Antibody Fv variants against a Corynebacterium DUF2283 protein

The target is a DUF2283 domain-containing protein from Corynebacterium.

Target sequence: MNFEYDPEADAAYLTLTQSGVLPEQQISAITTEGMEGEIEIDVDENGKVIGIEFVNASLILPSDFLKKSNRIS

Starting Fv, with heavy (HC) and light (LC) chains each numbered sequentially: VH: QVQLQQSGPRLVRPSQTLSLTCAISGDLDSSGRQAYSWIRQSPSRGLEWLGRTISGSTWKNEYAVSVKSRITVNPDTSRNQFTLQLNSVTPEDTALYYCARENHPGRYHRLEYWGQGTLVTVSS VL: QSALTQPASVSGSPGQSITISCTGTSSDDVNYDYVTWYQQHPDKAPKVLLYYASRRPSGVSSRFSGSKSGNTASLTISGLQAEDQADYHCSSYIGFYRLVFGGGTKLTVL

Computed backbone of the complex, before any changes:
């Protein structure tokens, strides 16, 4: 399981699979009032959740959690 | 069937702003995220992605580092269009400019639909 | 210049197989699971040939196949035909969203 954060894009990604399984479908625009970003869920061809994307990650995730993440870019 | 039609000037003077428009027609899927990108092509640099705007709960822009200080990509949902503005152009910005679209973008790019291309010359 | 290096040109005879490489020069930042290959004929926009390194869109001939190993992705064209003469571009991304292209490969069918 790998959590990555790209500060240039302000996006984060949680990878739930260990094998390079690729997305087939996405559940998009997961947000609510007061949330200044959104979540997108990647789903494979077998209906399994394989990853979760956090858009505007610094605005929707706790800052102390992001400080411990693997940073990229 | 999605189609992209480009318009804009073919000659721009140095230091001015390059502005291009991409009009989108056909069935547009508004239920998910779509990305609208600008790409340019020149003999010296090949294909070069410039940036995109992505629909969602709010629109988000992402730009290539090389042009980040000079570029804006804006959607115009009322006219089913999106635009490129590139400020402070130099002759090195001379290129064939393409707009492109992908459905359901994420961290994975696949530019499925392309405009016809607009050759823009930057010269005094 | 590009984070992805392609040979400038390749050539082959009708019926042969050829392979075009796409190699990261900043390999730690490039994600090779998500390489996309584009075919571009003269005066035309590129079109998607392969994505996710090896998956073919509907309508693309099975003569086109892709693979990856380490920091290199490869496009193989088997049973070469005259209409395969075109430019071929690989792409991937750095970080999450920054798309990068290889320099392009001109394929000549002799």
């Amino acid at each position: 399981m790998n959590f990555e954060y790209d500060p240039e894009a302000d996006a984060a990604y949680l990878t739930l699979t260990q094998s390079g399984v690729l997305p087939e479908q996405q559940i998009s625009a997961i947000t609510t009032e007061g949330m200044e970003g959104e979540i997108e869920i990647d789903v494979d061809e077998n209906g399994k959740v394989i990853g979760i994307e956090f858009v505007n990650a610094s605005l929707i995730l706790p800052s102390d959690f992001l400080k411990k993440s693997n940073r990229i870019s | 069937q999605v189609q992209l039609q480009q318009s804009g000037p073919r000659l721009v003077r140095p230091s001015q702003t390059l502005s291009l428009t991409c009009a989108i027609s056909g069935d547009l899927d508004s239920s998910g995220r779509q990305a609208y990108s600008w790409i340019r092509q020149s003999p010296s640099r090949g294909l070069e992605w410039l940036g995109r705007t992505i629909s969602g709960s709010t629109w988000k822009n992402e730009y290539a580092v090389s042009v980040k200080s000079r570029i804006t990509v804006n959607p115009d949902t009322s006219r089913n269009q999106f635009t490129l503005q590139l400020n402070s152009v130099t002759p090195e910005d001379t290129a064939l400019y393409y707009c492109a679209r992908e459905n359901h973008p994420g961290r994975y790019h696949r530019l499925e639909y392309w405009g016809q291309g607009t050759l823009v010359t930057v010269s005094s | 210049q590009s984070a992805l290096t392609q040979p400038a040109s390749v050539s082959g005879s009708p019926g042969q197989s050829i392979t075009i490489s796409c190699t990261g020069t900043s390999s730690d930042d490039v994600n090779y699971d998500y390489v996309t290959w584009y075919q571009q004929h003269p005066d035309k926009a590129p079109k998607v040939l392969l994505y996710y390194a090896s998956r073919r869109p509907s309508g693309v001939s099975s003569r086109f196949s892709g693979s990856k190993s380490g920091n290199t992705a490869s496009l193989t064209i088997s049973g070469l035909q005259a209409e395969d003469q075109a430019d071929y571009h690989c792409s991937s991304y750095i970080g999450f969203y920054r798309l990068v292209f290889g320099g392009g490969t001109k394929l000549t069918v002799l």

All structures and binding outcomes here are computer predictions, not measurements.

The first variant is HC p.Arg33Gly, in CDR-H1. The arginine lies against target Ser28 and Glu40 and forms salt bridges with Glu38, Glu40 and Glu53. The variant ranks worse than the starting design, which remains the reference. Its pose is uncertain, but removing a positive charge from this acidic patch is the likely cost.

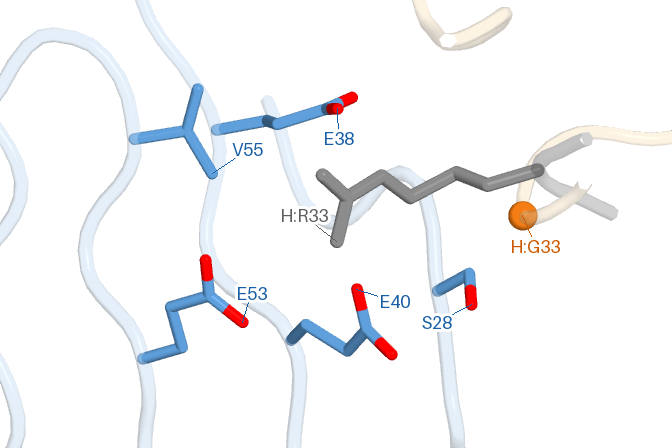
HC p.Arg33Gly laid onto the reference pose, with the old side chain in gray, the new residue in orange, and target Ser28, Glu38, Glu40, Glu53 and Val55 in blue. These views use one predicted model apiece and draw its polar contacts as dashes; a bond that most other predictions lack is treated as absent in the text.

LC p.Phe96Arg replaces a CDR-L3 ring nestled among target Glu4, Asp6, Ala11, Ala12, Tyr13 and Ile72, where the phenylalanine's backbone also hydrogen-bonds to Asp6. This ranks far worse, and no reliable pose emerges. Despite the nearby acids, the site probably prefers a flat, nonpolar group to a flexible, charged one.

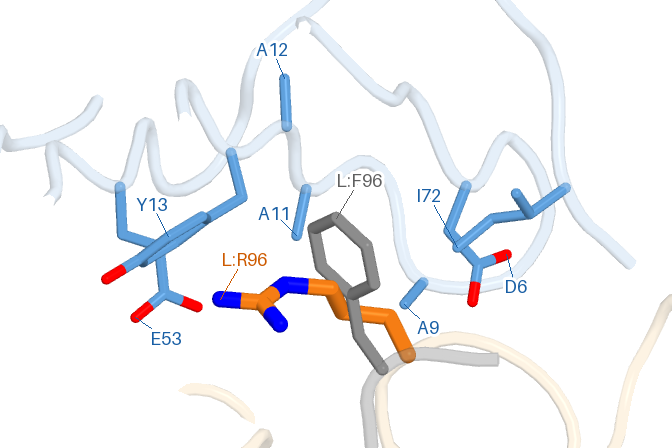
LC p.Phe96Arg among target residues including Asp6, Ala11, Tyr13 and Ile72.

In CDR-H3, HC p.His104Asn changes a histidine that only grazes target Gln26. The variant ranks better and becomes the reference. Asparagine makes the same marginal contact, so the contacts do not explain the gain.

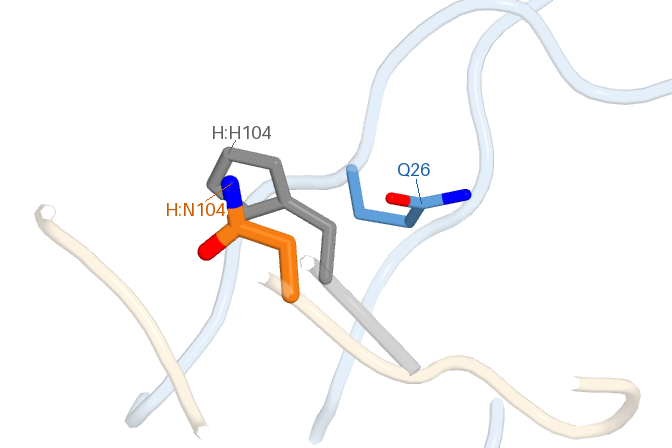
HC p.His104Asn beside target Gln26.

LC p.Gly95Asn adds a side chain to a CDR-L3 glycine in faint contact with target Asp6 and Ile72. It ranks far worse, and the complex cannot be modelled with confidence. The change may disturb the loop that presents LC Phe96.

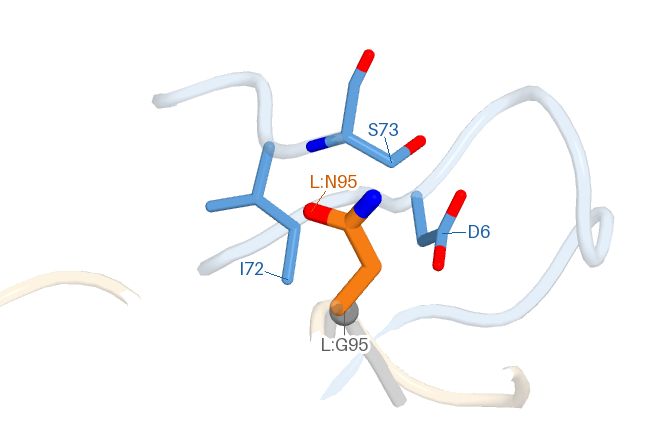
LC p.Gly95Asn laid onto the reference pose, near target Asp6, Ile72 and Ser73.

HC p.Gly56Ser alters a CDR-H2 glycine that just brushes target Glu38. This one ranks far better and is carried forward. Serine itself still only brushes Glu38, but its surroundings change. HC Thr58 now rests against target Gly37 and Glu38, and HC Arg33 gains contact with target Ala29 while losing its salt bridge to Glu40. HC Lys60 gives up hydrogen bonds to the target backbone at Ala9 and Asp10. Serine is less flexible than glycine, so it may help indirectly by favoring a loop shape that fits this surface.

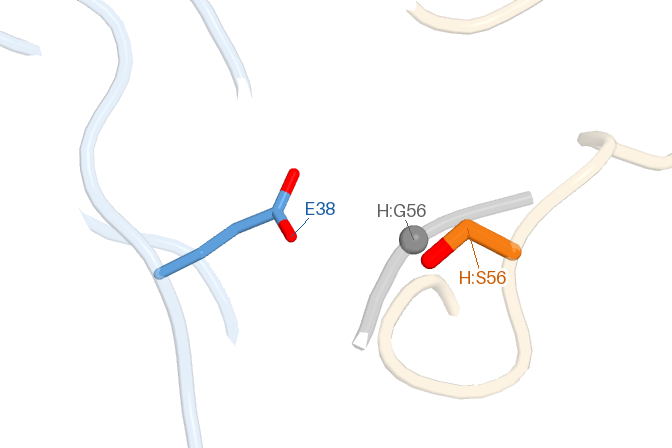
HC p.Gly56Ser beside target Glu38.

In the same loop, HC p.Lys60Arg replaces a lysine that now hydrogen-bonds to the backbone of target Glu8. The result ranks worse. Arginine leans on target Val55 instead, and HC Arg33 gains salt bridges to target Glu40 and Glu53 but leaves Ala29. HC Thr58 loses its contacts with target Gly37 and Glu38. With the charge unchanged, the bulkier end group may be undoing the arrangement that came with HC Ser56.

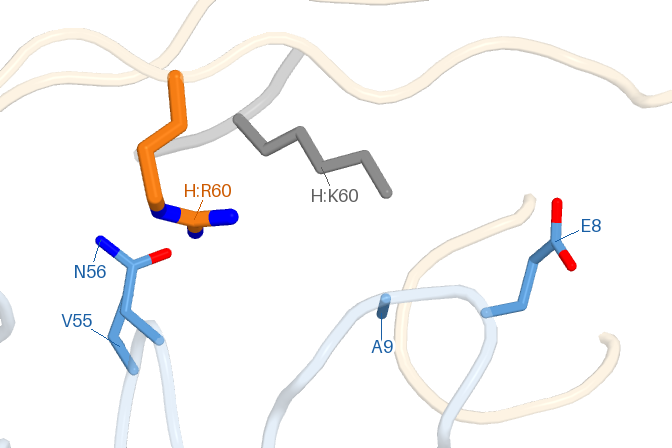
HC p.Lys60Arg with target Glu8, Ala9, Val55 and Asn56.

HC p.Arg107Asn changes a CDR-H3 arginine that forms a salt bridge with target Glu4, lies against Tyr13 and hydrogen-bonds through its backbone to Glu53. It ranks far worse than the reference. There is no dependable pose to inspect, but a short, neutral amide probably cannot supply the charge or the reach needed here.

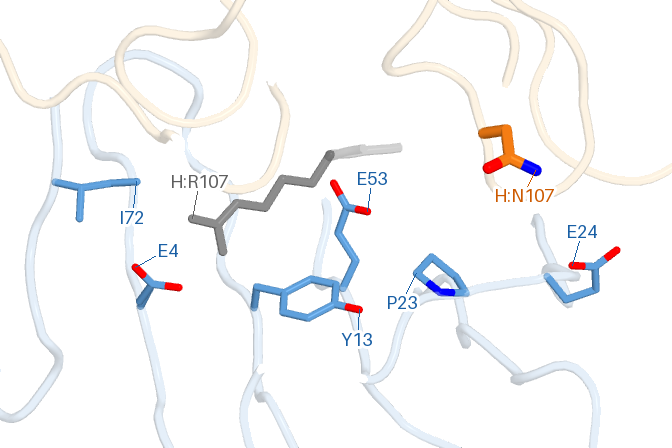
HC p.Arg107Asn laid onto the reference pose, with target residues including Glu4, Tyr13 and Glu53.

LC p.Phe96Leu puts an aliphatic side chain in place of the ring that meets target Glu4, Asp6, Ala11, Ala12, Tyr13 and Ile72. The variant ranks far worse. Leucine keeps the backbone hydrogen bond and most of the packing, but no longer reaches Glu4 or Tyr13. New contacts from LC Asp29 to target Ser73 and from LC Arg98 to target Glu8 do not compensate. Taken with the arginine result, this suggests that the ring's size and shape matter beyond simple hydrophobicity.

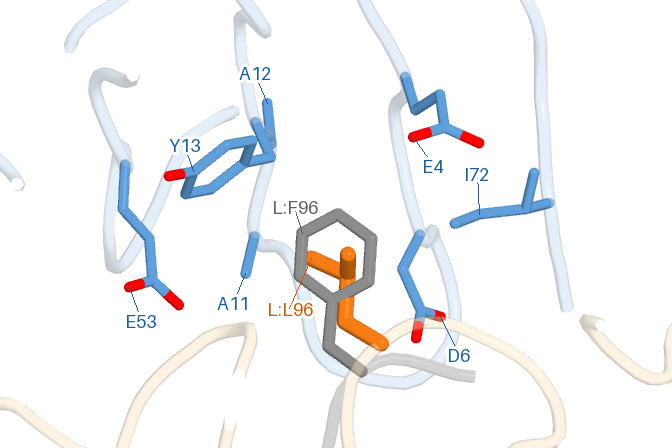
LC p.Phe96Leu with target residues including Glu4, Asp6, Tyr13 and Ile72.

Next door, LC p.Gly95Leu replaces the glycine that skims target Asp6, Ile72 and Ser73. This ranks worse. Leucine makes fuller contact with those residues and LC Arg98 gains a salt bridge to target Glu8, while LC Arg55 loses contact with target Leu22. The extra packing may come at the price of a less favorable loop conformation.

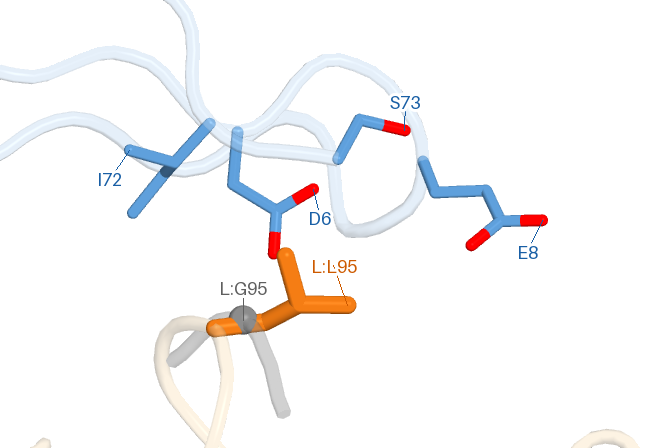
LC p.Gly95Leu with target Asp6, Glu8, Ile72 and Ser73.

HC p.Asn104Leu exchanges the asparagine that lightly touches target Gln26 for a nonpolar residue of similar size. The ranking is about the same, so asparagine stays. Leucine meets target Pro23, and HC Pro105 gains packing and a backbone hydrogen bond with target Gln26. These added contacts bring no clear gain in predicted binding.

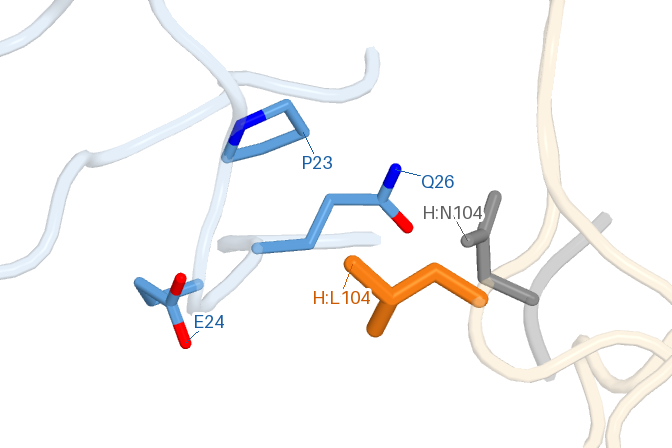
HC p.Asn104Leu with target Pro23, Glu24 and Gln26.

LC p.Ile94Lys changes a CDR-L3 residue that has no consistent contact with the target. It ranks better and joins the reference. Lysine has no consistent partner either, so direct contacts offer no explanation. Longer-range attraction to this acidic target is one possibility, and an effect on the loop is another.

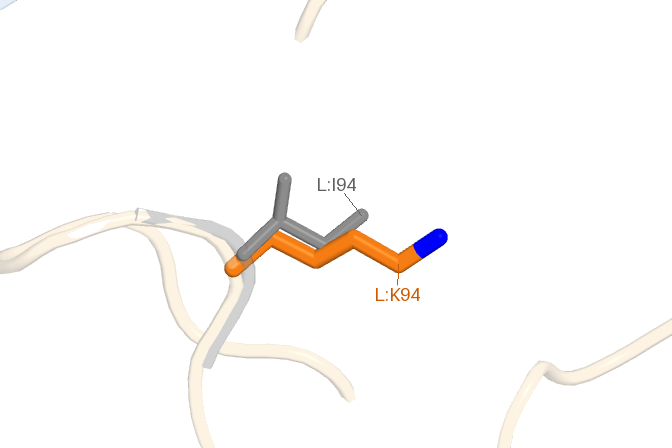
LC p.Ile94Lys, with no target residue close enough to draw.

In CDR-L1, LC p.Asp29Ser replaces an aspartate in glancing contact with target Ser73. The variant ranks about level with the reference and is not kept. Serine touches Ser73 just as lightly. Apparently, removing a negative charge is not automatically useful against an acidic target.

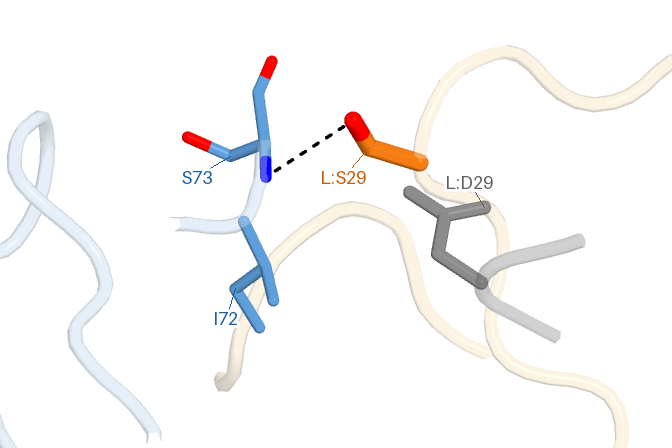
LC p.Asp29Ser near target Ile72 and Ser73.

HC p.Trp59Asn replaces a CDR-H2 tryptophan that hydrogen-bonds to target Glu38 and rests against Glu38 and Val55. It ranks worse. Asparagine finds no lasting contact, and the pose shifts. HC Arg33 trades target Ala29 for Gln26 and Glu40, LC Tyr34 leaves target Leu22, and LC Tyr52 leaves target Pro23. The broad indole ring probably helps set the orientation of the whole Fv.

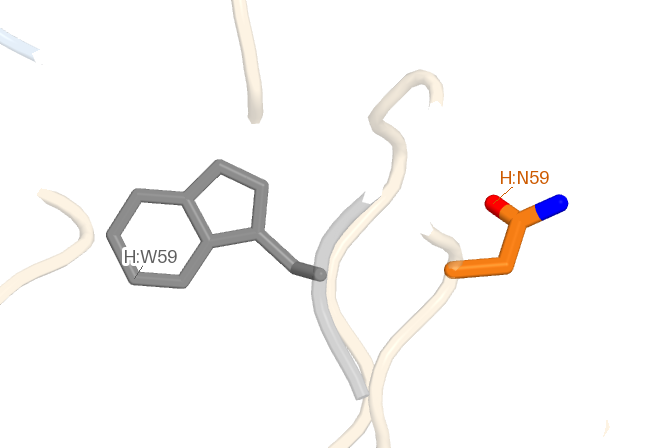
HC p.Trp59Asn with the old binder laid onto the new pose and no target residue close enough to draw.

HC p.Ser56Arg puts a long, positive side chain where serine grazes target Glu38. The variant ranks far worse, although arginine contacts target Glu38 and Val55 and forms salt bridges with Glu40 and Glu53. Elsewhere, HC Arg33 loses target Ala29, HC Thr58 loses target Glu38, and LC Arg55 loses its hydrogen bond to the backbone of target Pro23. This position seems to suit a small side chain, enough to restrain the loop without displacing its neighbors.

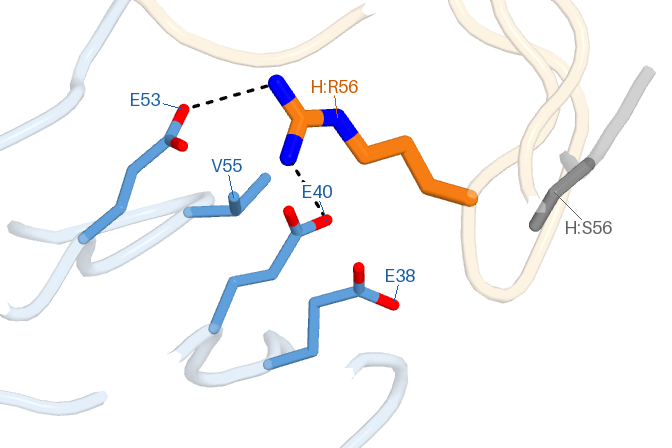
HC p.Ser56Arg with the old binder laid onto the new pose, near target Glu38, Glu40, Glu53 and Val55.

LC p.Gly95Ala adds a methyl group to the glycine bordering target Asp6, Ile72 and Ser73. This ranks worse. Alanine keeps the same faint contacts, while HC Trp59 gains target Glu40 and LC Arg55 loses its hydrogen bond to the backbone of target Pro23. Alanine, leucine and asparagine all rank below glycine, and the penalty does not follow size, so the loop may need a backbone geometry that glycine adopts most easily.

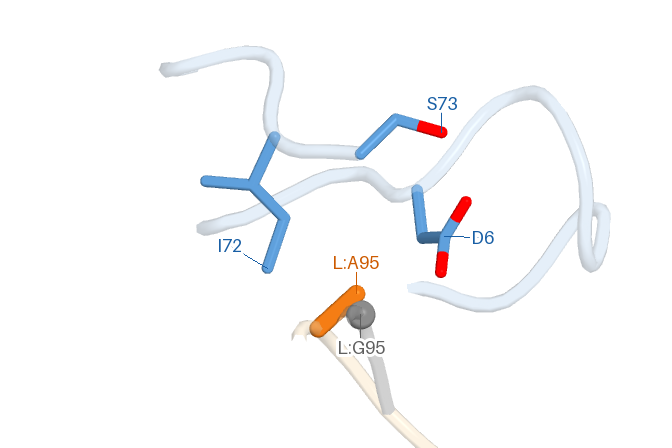
LC p.Gly95Ala with target Asp6, Ile72 and Ser73.

LC p.Tyr34Arg replaces a CDR-L1 tyrosine that sits against target Leu22. The result ranks worse. Arginine has no stable partner, though HC Trp59, Arg107 and Tyr108 gain packing with target Glu40, Glu53 and Tyr13, respectively. A ring is probably a better match than a charge for this nonpolar spot.

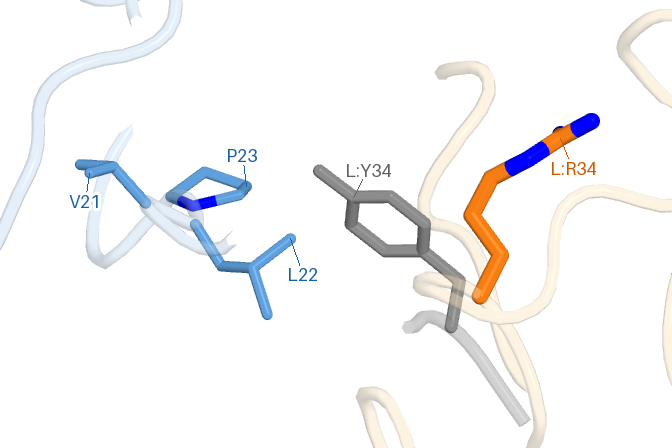
LC p.Tyr34Arg with target Val21, Leu22 and Pro23.

The best design overall is HC p.Gly56Ser + HC p.His104Asn + LC p.Ile94Lys. It ranks far better than the start, and its interface is predicted with confidence.

Final sequences: VH: QVQLQQSGPRLVRPSQTLSLTCAISGDLDSSGRQAYSWIRQSPSRGLEWLGRTISSSTWKNEYAVSVKSRITVNPDTSRNQFTLQLNSVTPEDTALYYCARENNPGRYHRLEYWGQGTLVTVSS VL: QSALTQPASVSGSPGQSITISCTGTSSDDVNYDYVTWYQQHPDKAPKVLLYYASRRPSGVSSRFSGSKSGNTASLTISGLQAEDQADYHCSSYKGFYRLVFGGGTKLTVL

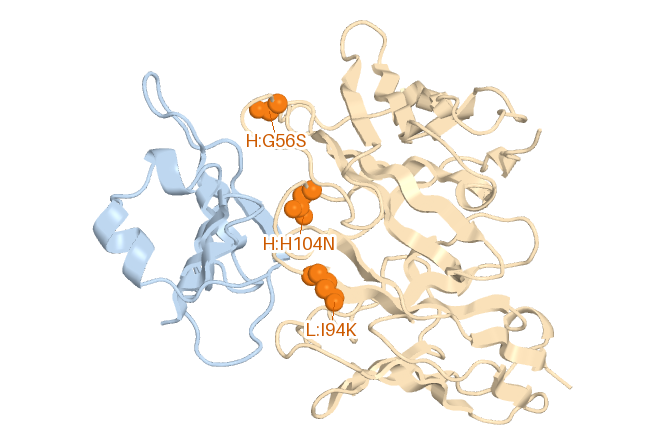
The whole final complex, with the target in pale blue, the binder in pale orange and the side chains that differ from the start as orange spheres.

Against this target, the predictions favor aromatic rings on the nonpolar patches and well-placed positive charges beside the acids. The rings are LC Phe96 at target Ala11, Ala12, Tyr13 and Ile72, HC Trp59 at target Glu38 and Val55, and LC Tyr34 at target Leu22. The charges are HC Arg107 paired with target Glu4 and HC Arg33 with target Glu38. The modelled interface also includes LC Tyr52 and Arg55 along target Leu22 to Glu24, LC Tyr97 at target Ala9, Ala11 and Glu53, and HC Thr58 at target Gly37, Glu38 and Asn56, though no variant tests these positions.

Around that core, the predictions favor serine at HC 56, lysine over arginine at HC 60, asparagine or leucine at HC 104, lysine at LC 94 and glycine at LC 95. They disfavor replacing the tested rings, removing the arginine at HC 33 or 107, and adding bulk or charge merely to make more contacts, since a variant can gain salt bridges and still rank far worse.